Shaping a nanobody against a mycobacterial anti-sigma factor antagonist

The target is an anti-sigma factor antagonist from Mycobacteriaceae. The site spans several beta strands, a helix near the C-terminus and the neighboring loops, and the binder is a 121-residue nanobody. Nothing here is measured: every structure and every outcome is computed.

Target sequence: MRLLAVEHEAHDDVVIVSVKGDVDSSNVGELAAHLATALELASAQPIRPVVIDLQAVDFFGSAALNAVLDCHEDAKAGGTSIRLVADHDQVLRPIQVTELDRVFDIYPTFAAALQRRRQ

Starting nanobody: EVQLVESGGGLVQPGGSLRLSCAASGFTDSSPYSYWVRQAPGKGLEWVSEIGGSLDITKYPDSVKGRFTISRDNAKNTLYLQMNSLRPEDTAVYYCAKLKLSGGDYYLDYRGQGTLVTVSS

Here is the predicted structure of the unmutated complex.
Amino acid sequence: MRLLAVEHEAHDDVVIVSVKGDVDSSNVGELAAHLATALELASAQPIRPVVIDLQAVDFFGSAALNAVLDCHEDAKAGGTSIRLVADHDQVLRPIQVTELDRVFDIYPTFAAALQRRRQ
Amino acid sequence: EVQLVESGGGLVQPGGSLRLSCAASGFTDSSPYSYWVRQAPGKGLEWVSEIGGSLDITKYPDSVKGRFTISRDNAKNTLYLQMNSLRPEDTAVYYCAKLKLSGGDYYLDYRGQGTLVTVSS
Repeated sequence: MRLLAVEHEAHDDVVIVSVKGDVDSSNVGELAAHLATALELASAQPIRPVVIDLQAVDFFGSAALNAVLDCHEDAKAGGTSIRLVADHDQVLRPIQVTELDRVFDIYPTFAAALQRRRQ
Repeated sequence: EVQLVESGGGLVQPGGSLRLSCAASGFTDSSPYSYWVRQAPGKGLEWVSEIGGSLDITKYPDSVKGRFTISRDNAKNTLYLQMNSLRPEDTAVYYCAKLKLSGGDYYLDYRGQGTLVTVSS
């Protein structure tokens, strides 16, 4: 078991949620709270994307998927977007198995997630 | 106005270790992520480490994973690269860099003169 650590931070051009460790049903409330706060900050002027950095996540369960999906829907409603950063199986496989890779914008690196929106 | 000063390079034998430092001055943080990149003679730039976010999340390419460790001391505005088990192919000029937003796009910016690492017997 890896303890969950979640932090959010607002910058001029992005709001970042950093996630480390295991995300399961027992601790997902902490993730959801940080995601909600990040969206409030990102939706304030100037509107900014939210980048969820999952590169240090060791386990990404169905509760985590649902929390991120809820965040995705709320972001759309609020006029912003979320971008996920991950390139390892612990995160990518759960997303692919549920076909949420068709929903989420997923980037292999943080730098890629910060590029302007592409067509 | 922003100054990046890399230091800590030198000549070292294969298997040796070096610790690089990057001091920044005049820079206000507009990007939460910092990088080490390197350029071997006659080659292009290669990314070798990334650190960022409030949790100091790190990432490395396979070529250096397990041998290099990026860290930072935000109180000193200083970025570090600990390089262990050095190999001749690690010979390069090493630069620190940050992502900078310009014209709506992010790019790597604010490189200094670099610091030369030579790994040779």

Numbering runs sequentially along each chain, without an antibody scheme. In the nanobody's first binding loop, CDR1, Pro32 and Tyr33 rest against target Phe110. In CDR2, Leu55 and Ile57 lie on the target's strands. In CDR3, Leu99 and Tyr106 meet its helix. Each design is made from the best one so far, called the baseline, and compared with it.

If the binder takes on Y33W+D105W, its predicted engagement with the target will be impaired. Binder Tyr33 hydrogen-bonds to target Asp53, while Asp105 in CDR3 only grazes the surface. The mutant cannot be placed reliably. Tryptophan is bulkier than tyrosine and lacks its hydroxyl, which may matter, but either mutation could be responsible.

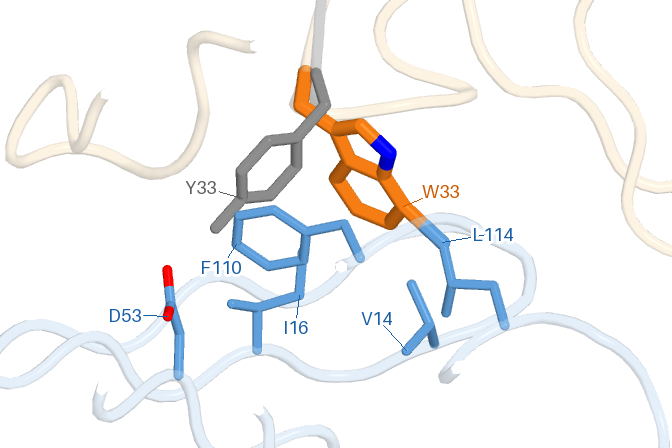
Y33W near target Asp53 and Phe110, with the old side chain in gray, the new one in orange and target residues in blue. Here and below, any dashes link polar atoms that lie close in one sampled model; the discussion ignores those that don't recur across predictions.

Versus the baseline, S54K is predicted to bind better. Ser54 in CDR2 offers just a backbone hydrogen bond to target Glu9. Lysine keeps it, lies against target Glu7 and Glu9, and hydrogen-bonds to the backbone of His8. A long, positive side chain plausibly suits this acidic stretch. S54K is carried forward.

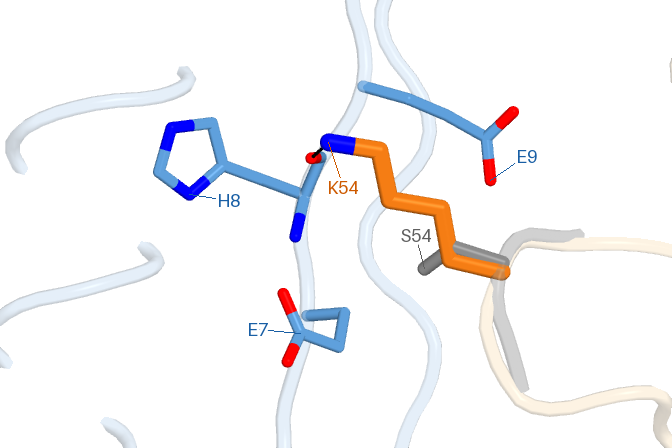
S54K beside target Glu7, His8 and Glu9.

L55F+L101F appears to impair modelled binding severely. Binder Leu55 nestles among target residues Ala5 to Glu7 and Ser18 to Lys20, and Leu101 in CDR3 touches target Asp13. No dependable complex emerges, perhaps because a rigid ring fits poorly between those strands.

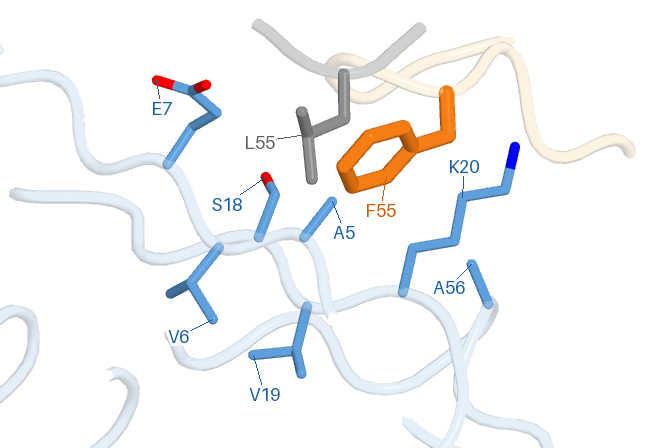
L55F among target Ala5, Glu7, Ser18 and Lys20.

Here G104T+D105I lowers predicted binding. In the baseline's CDR3, Gly104 brushes target Arg116 and Asp105 hydrogen-bonds to that residue's backbone. Neither replacement holds a lasting contact. The cost may lie in the lost bond or in putting branched side chains into a flexible loop.

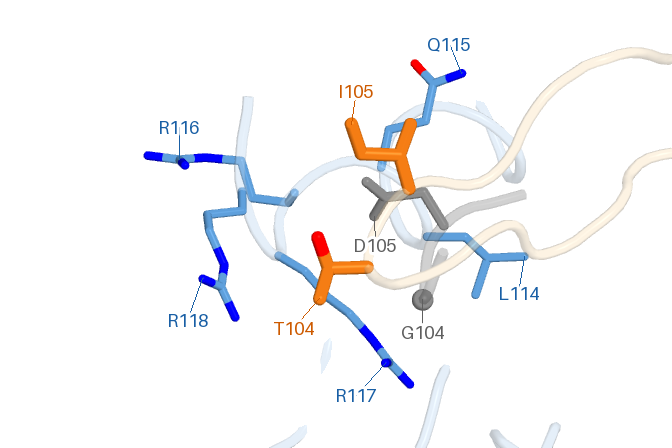
G104T+D105I near target Gln115, Arg116 and Arg117.

Under Y106A+Y107F, the interface is expected to become neither stronger nor weaker. Alanine gives up binder Tyr106's hydrogen bond to target Asp13 but still touches Leu114, and binder position 107 has no steady contact either way. Binder Leu101 now also reaches target Leu114, which may compensate. The baseline stays.

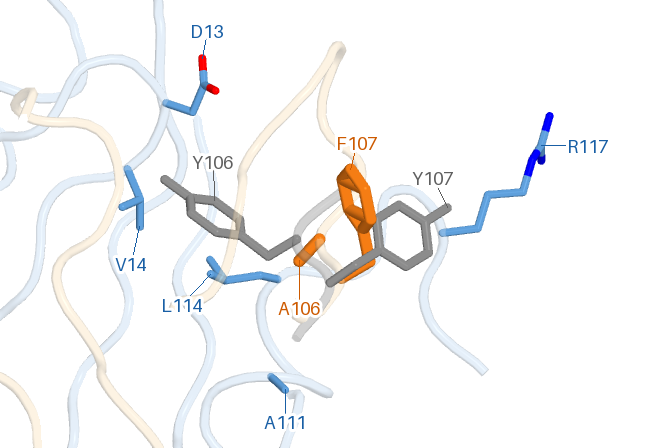
Y106A+Y107F near target Asp13 and Leu114.

If the binder takes on L101F alone, its predicted engagement will be preserved. Phenylalanine leans on target Asp13 as leucine does, and is not adopted. This points to L55F as the likely problem in the earlier pair.

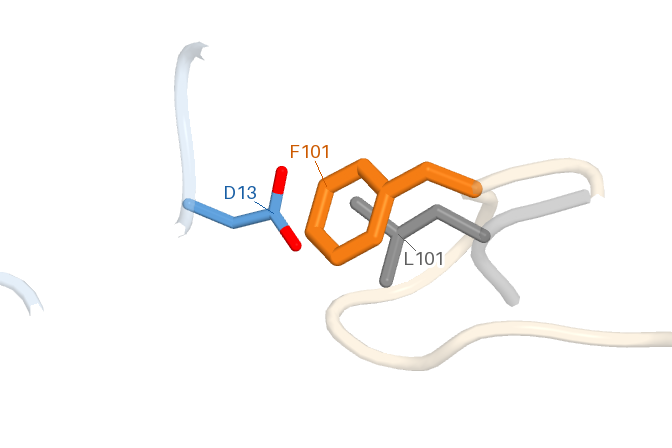
L101F beside target Asp13.

Versus the baseline, K54T+L99M is predicted to bind far worse. The complex is too uncertain to read. Threonine probably cannot match binder Lys54's reach along the strand, and flexible methionine may sit less snugly than binder Leu99 against target Phe110 and Ala111. The two effects cannot be separated.

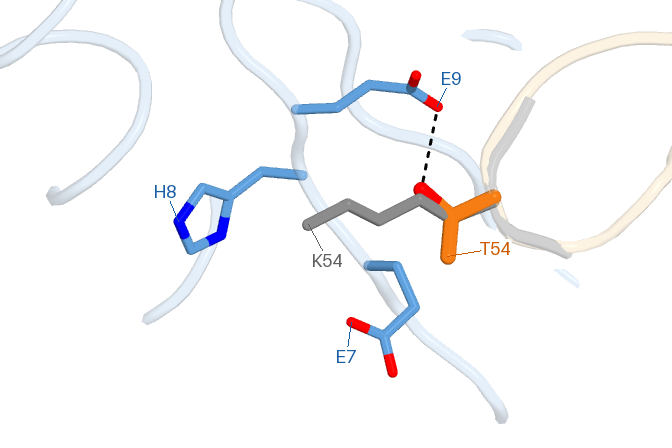
K54T beside target Glu7, His8 and Glu9.

K59R+L101D appears to improve computed binding. In CDR2, Lys59's salt bridge to target Asp87 gives way to arginine resting on target Thr109. Binder Asp101 puts a negative charge near target Asp13, normally a liability, so the local contacts do not readily explain the gain. New backbone hydrogen bonds from binder Gly104 and Tyr106 to target Arg116 and Gln115 may help, though other bonds disappear. Both mutations are kept.

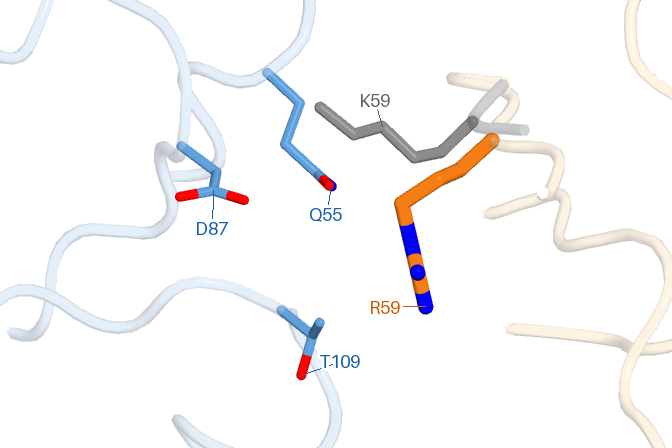
K59R near target Gln55, Asp87 and Thr109.

Here P32H+K54P raises predicted binding. Binder His32 retains the contact with target His11 but lets go of Ile16. Binder Pro54 forfeits lysine's hydrogen bonds and instead presses against target Glu7, His8, Glu9, Ile16 and Ser18. Broader packing may outweigh the lost bonds, although neither mutation is tested alone. Both join the baseline.

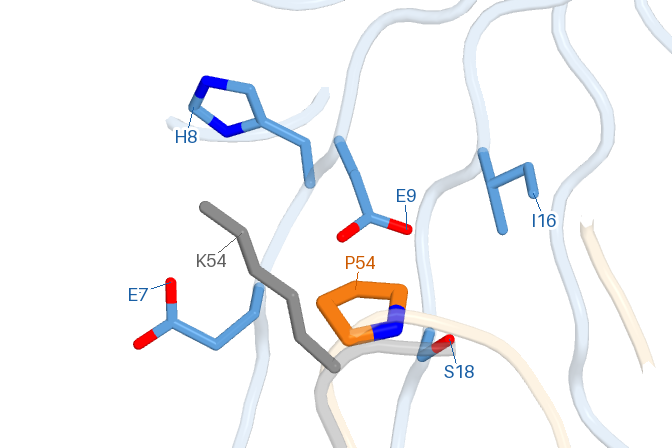
K54P among target Glu7, His8, Glu9, Ile16 and Ser18.

Under E50T+R59H, the interface is expected to become much weaker. In this baseline, binder Arg59 hydrogen-bonds to target Gln55 as well as touching Thr109, while Glu50 in CDR2 sits at the fringe. The mutant finds no convincing placement. Histidine may be too short to stand in for arginine, though E50T could also contribute.

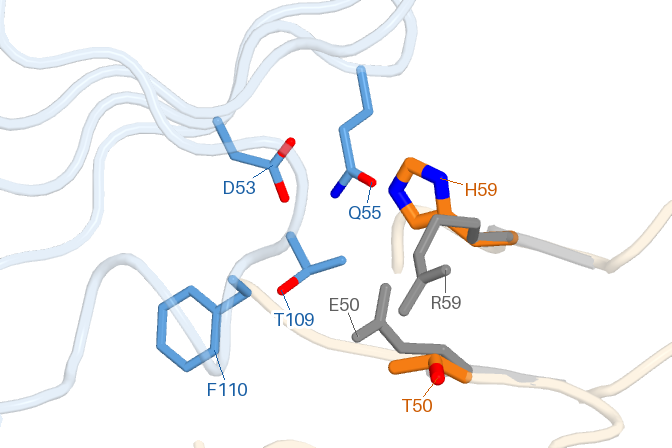
E50T+R59H laid onto the earlier design's pose, near target Gln55, Thr109 and Phe110.

If the binder takes on R59S+Y106H, its predicted engagement will be impaired. Serine still bonds to target Gln55 but no longer reaches Thr109. Histidine only skims target Gln115, abandoning tyrosine's hydrogen bonds and its contact with Leu114. New contacts from binder Tyr35 and Glu50 apparently fail to cover the losses.

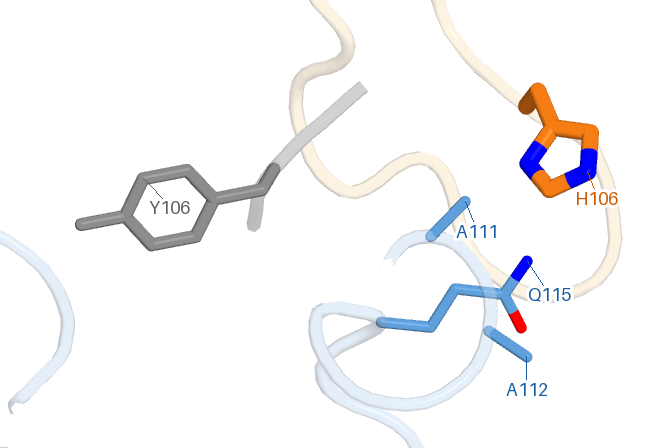
Y106H near target Ala111, Ala112 and Gln115, with the old binder laid onto the new pose.

Versus the baseline, H32Q+Y33N is predicted to bind far worse. It removes both CDR1 rings that meet target His11 and Phe110, and no trustworthy arrangement results. Asparagine is probably too small to span target Asp53 and Phe110 as tyrosine does, but its share of the loss is unknown.

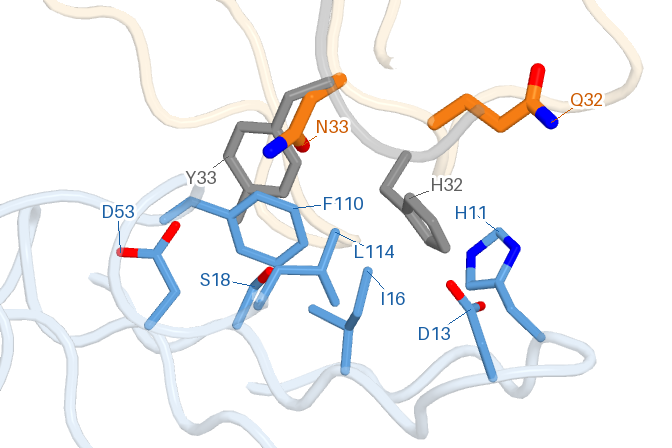
H32Q+Y33N laid onto the earlier design's pose, near target His11, Asp53 and Phe110.

E50M+L99A appears to impair modelled binding sharply. Binder position 50 stays marginal, whereas alanine keeps only a trace of Leu99's contact with the target helix. CDR3 also loses its backbone hydrogen bonds to target Gln115 and Arg116. Leucine may therefore help seat the whole loop, though the methionine cannot be cleared of blame.

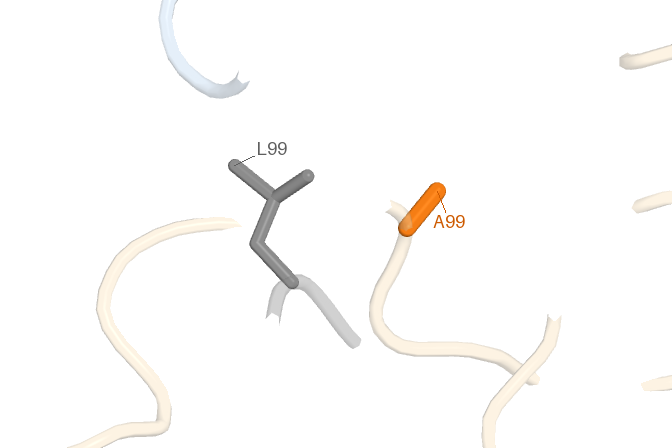
L99A, with the old binder laid onto the new pose and no target residue close enough to draw.

Here R59Q lowers predicted binding. Glutamine touches target Gln55 but loses both the hydrogen bond to it and the contact with Thr109. This single mutation suggests that arginine's length and hydrogen-bonding tip matter at this position.

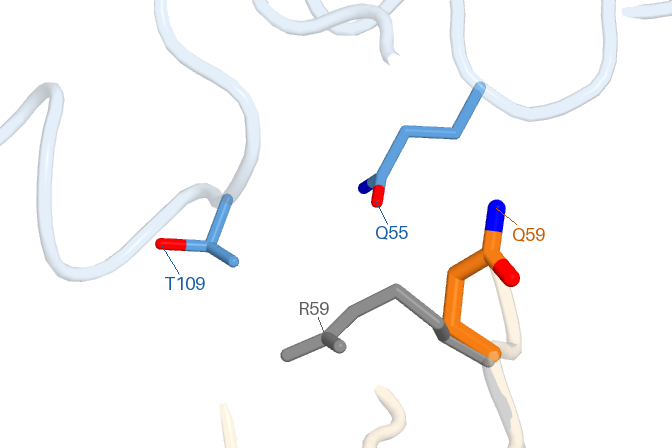
R59Q near target Gln55 and Thr109.

Under E50D+L55I, the interface is expected to become much weaker. Both changes are conservative, yet the mutant has no well-defined position on the target. Binder Glu50 makes little contact while Leu55 is closely surrounded, so isoleucine's branching next to the backbone is the likelier, though unproven, cause.

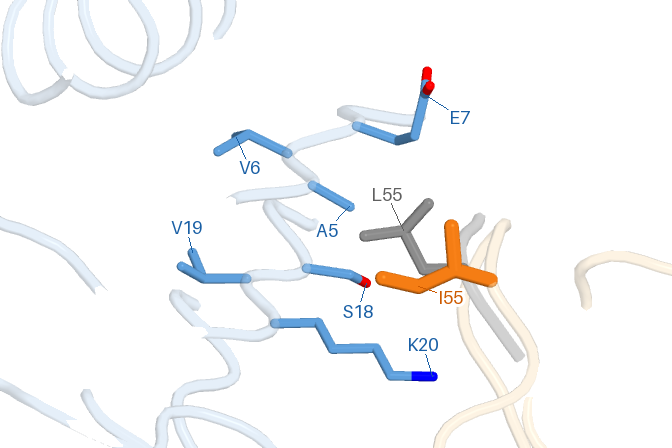
L55I among target Ala5 to Glu7 and Ser18 to Lys20.

If the binder takes on L99F+Y106I, its predicted engagement will be greatly impaired. Phenylalanine still meets target Phe110 and Ala111, and isoleucine touches Asp13 and Leu114. However, the hydrogen bonds from binder positions 104 and 106 vanish, suggesting that nonpolar contact alone does not hold CDR3 as well.

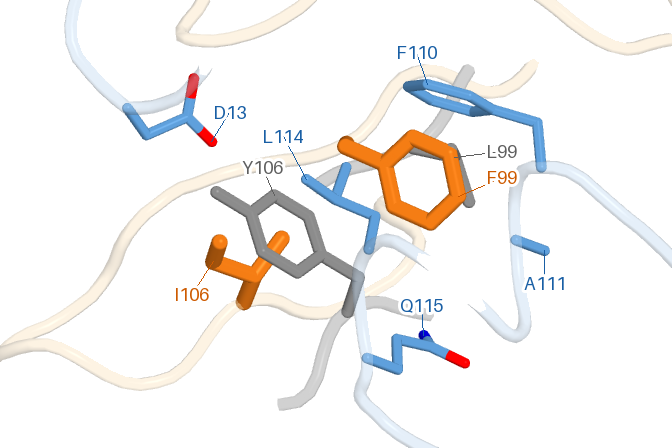
L99F+Y106I near target Asp13, Phe110, Ala111 and Leu114.

Versus the baseline, Y33W+L55Q is predicted to bind far worse. No reliable complex is available to explain it. Tryptophan again removes the hydroxyl available to target Asp53, and glutamine brings a polar group to leucine's close-fitting place on the strands. Either could hurt.

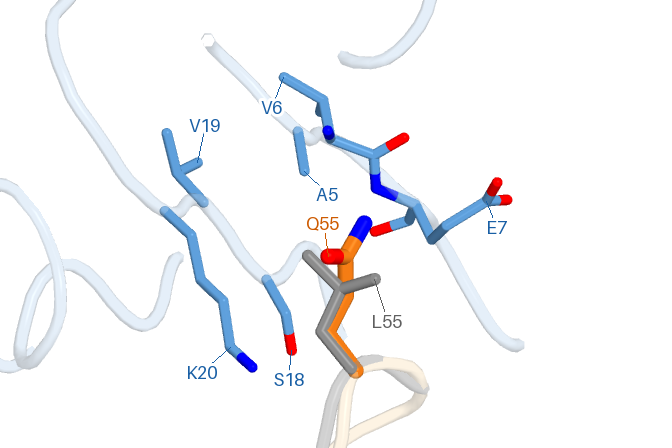
L55Q laid onto the earlier design's pose, among target Ala5 to Glu7 and Ser18 to Lys20.

The best design overall carries P32H+S54P+K59R+L101D. It is predicted to bind far better than the starting nanobody, and its interface is modelled with confidence.

Final sequence: EVQLVESGGGLVQPGGSLRLSCAASGFTDSSHYSYWVRQAPGKGLEWVSEIGGPLDITRYPDSVKGRFTISRDNAKNTLYLQMNSLRPEDTAVYYCAKLKDSGGDYYLDYRGQGTLVTVSS

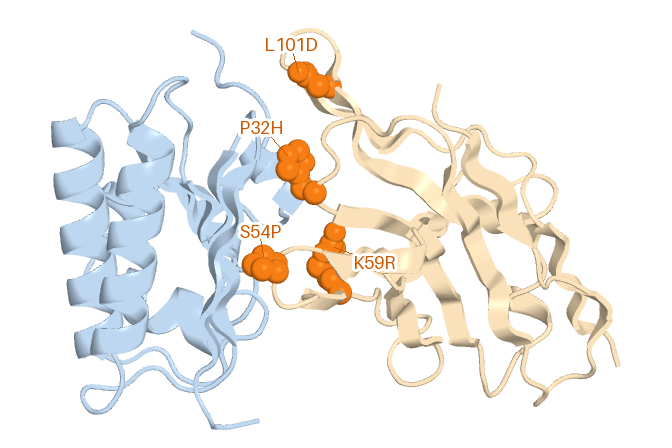
The whole final complex, with the target in pale blue, the binder in pale orange and side chains that differ from the start as orange spheres.

On the target's strands, the predictions favor close packing from CDR2: proline at binder position 54, leucine at 55 and the untested isoleucine at 57. Lysine also improves on serine at 54, so added side-chain contact seems to be the common benefit. At binder position 59 they favor arginine, long enough to reach both target Gln55 and Thr109.

Around the target's helix, they favor binder Tyr33, which links target Asp53 and Phe110, and a leucine-sized nonpolar group at binder position 99. Binder Gly104 and Tyr106 add hydrogen bonds just beyond the helix, although one earlier design tolerates alanine at 106. Binder position 101 is permissive, and histidine serves at 32.

The predictions argue against shortening Arg59 and against replacing the binder's Tyr33, Leu55 or Leu99, even with similar residues. The evidence for those three comes from paired mutations, but every design that alters one of them is predicted to bind worse.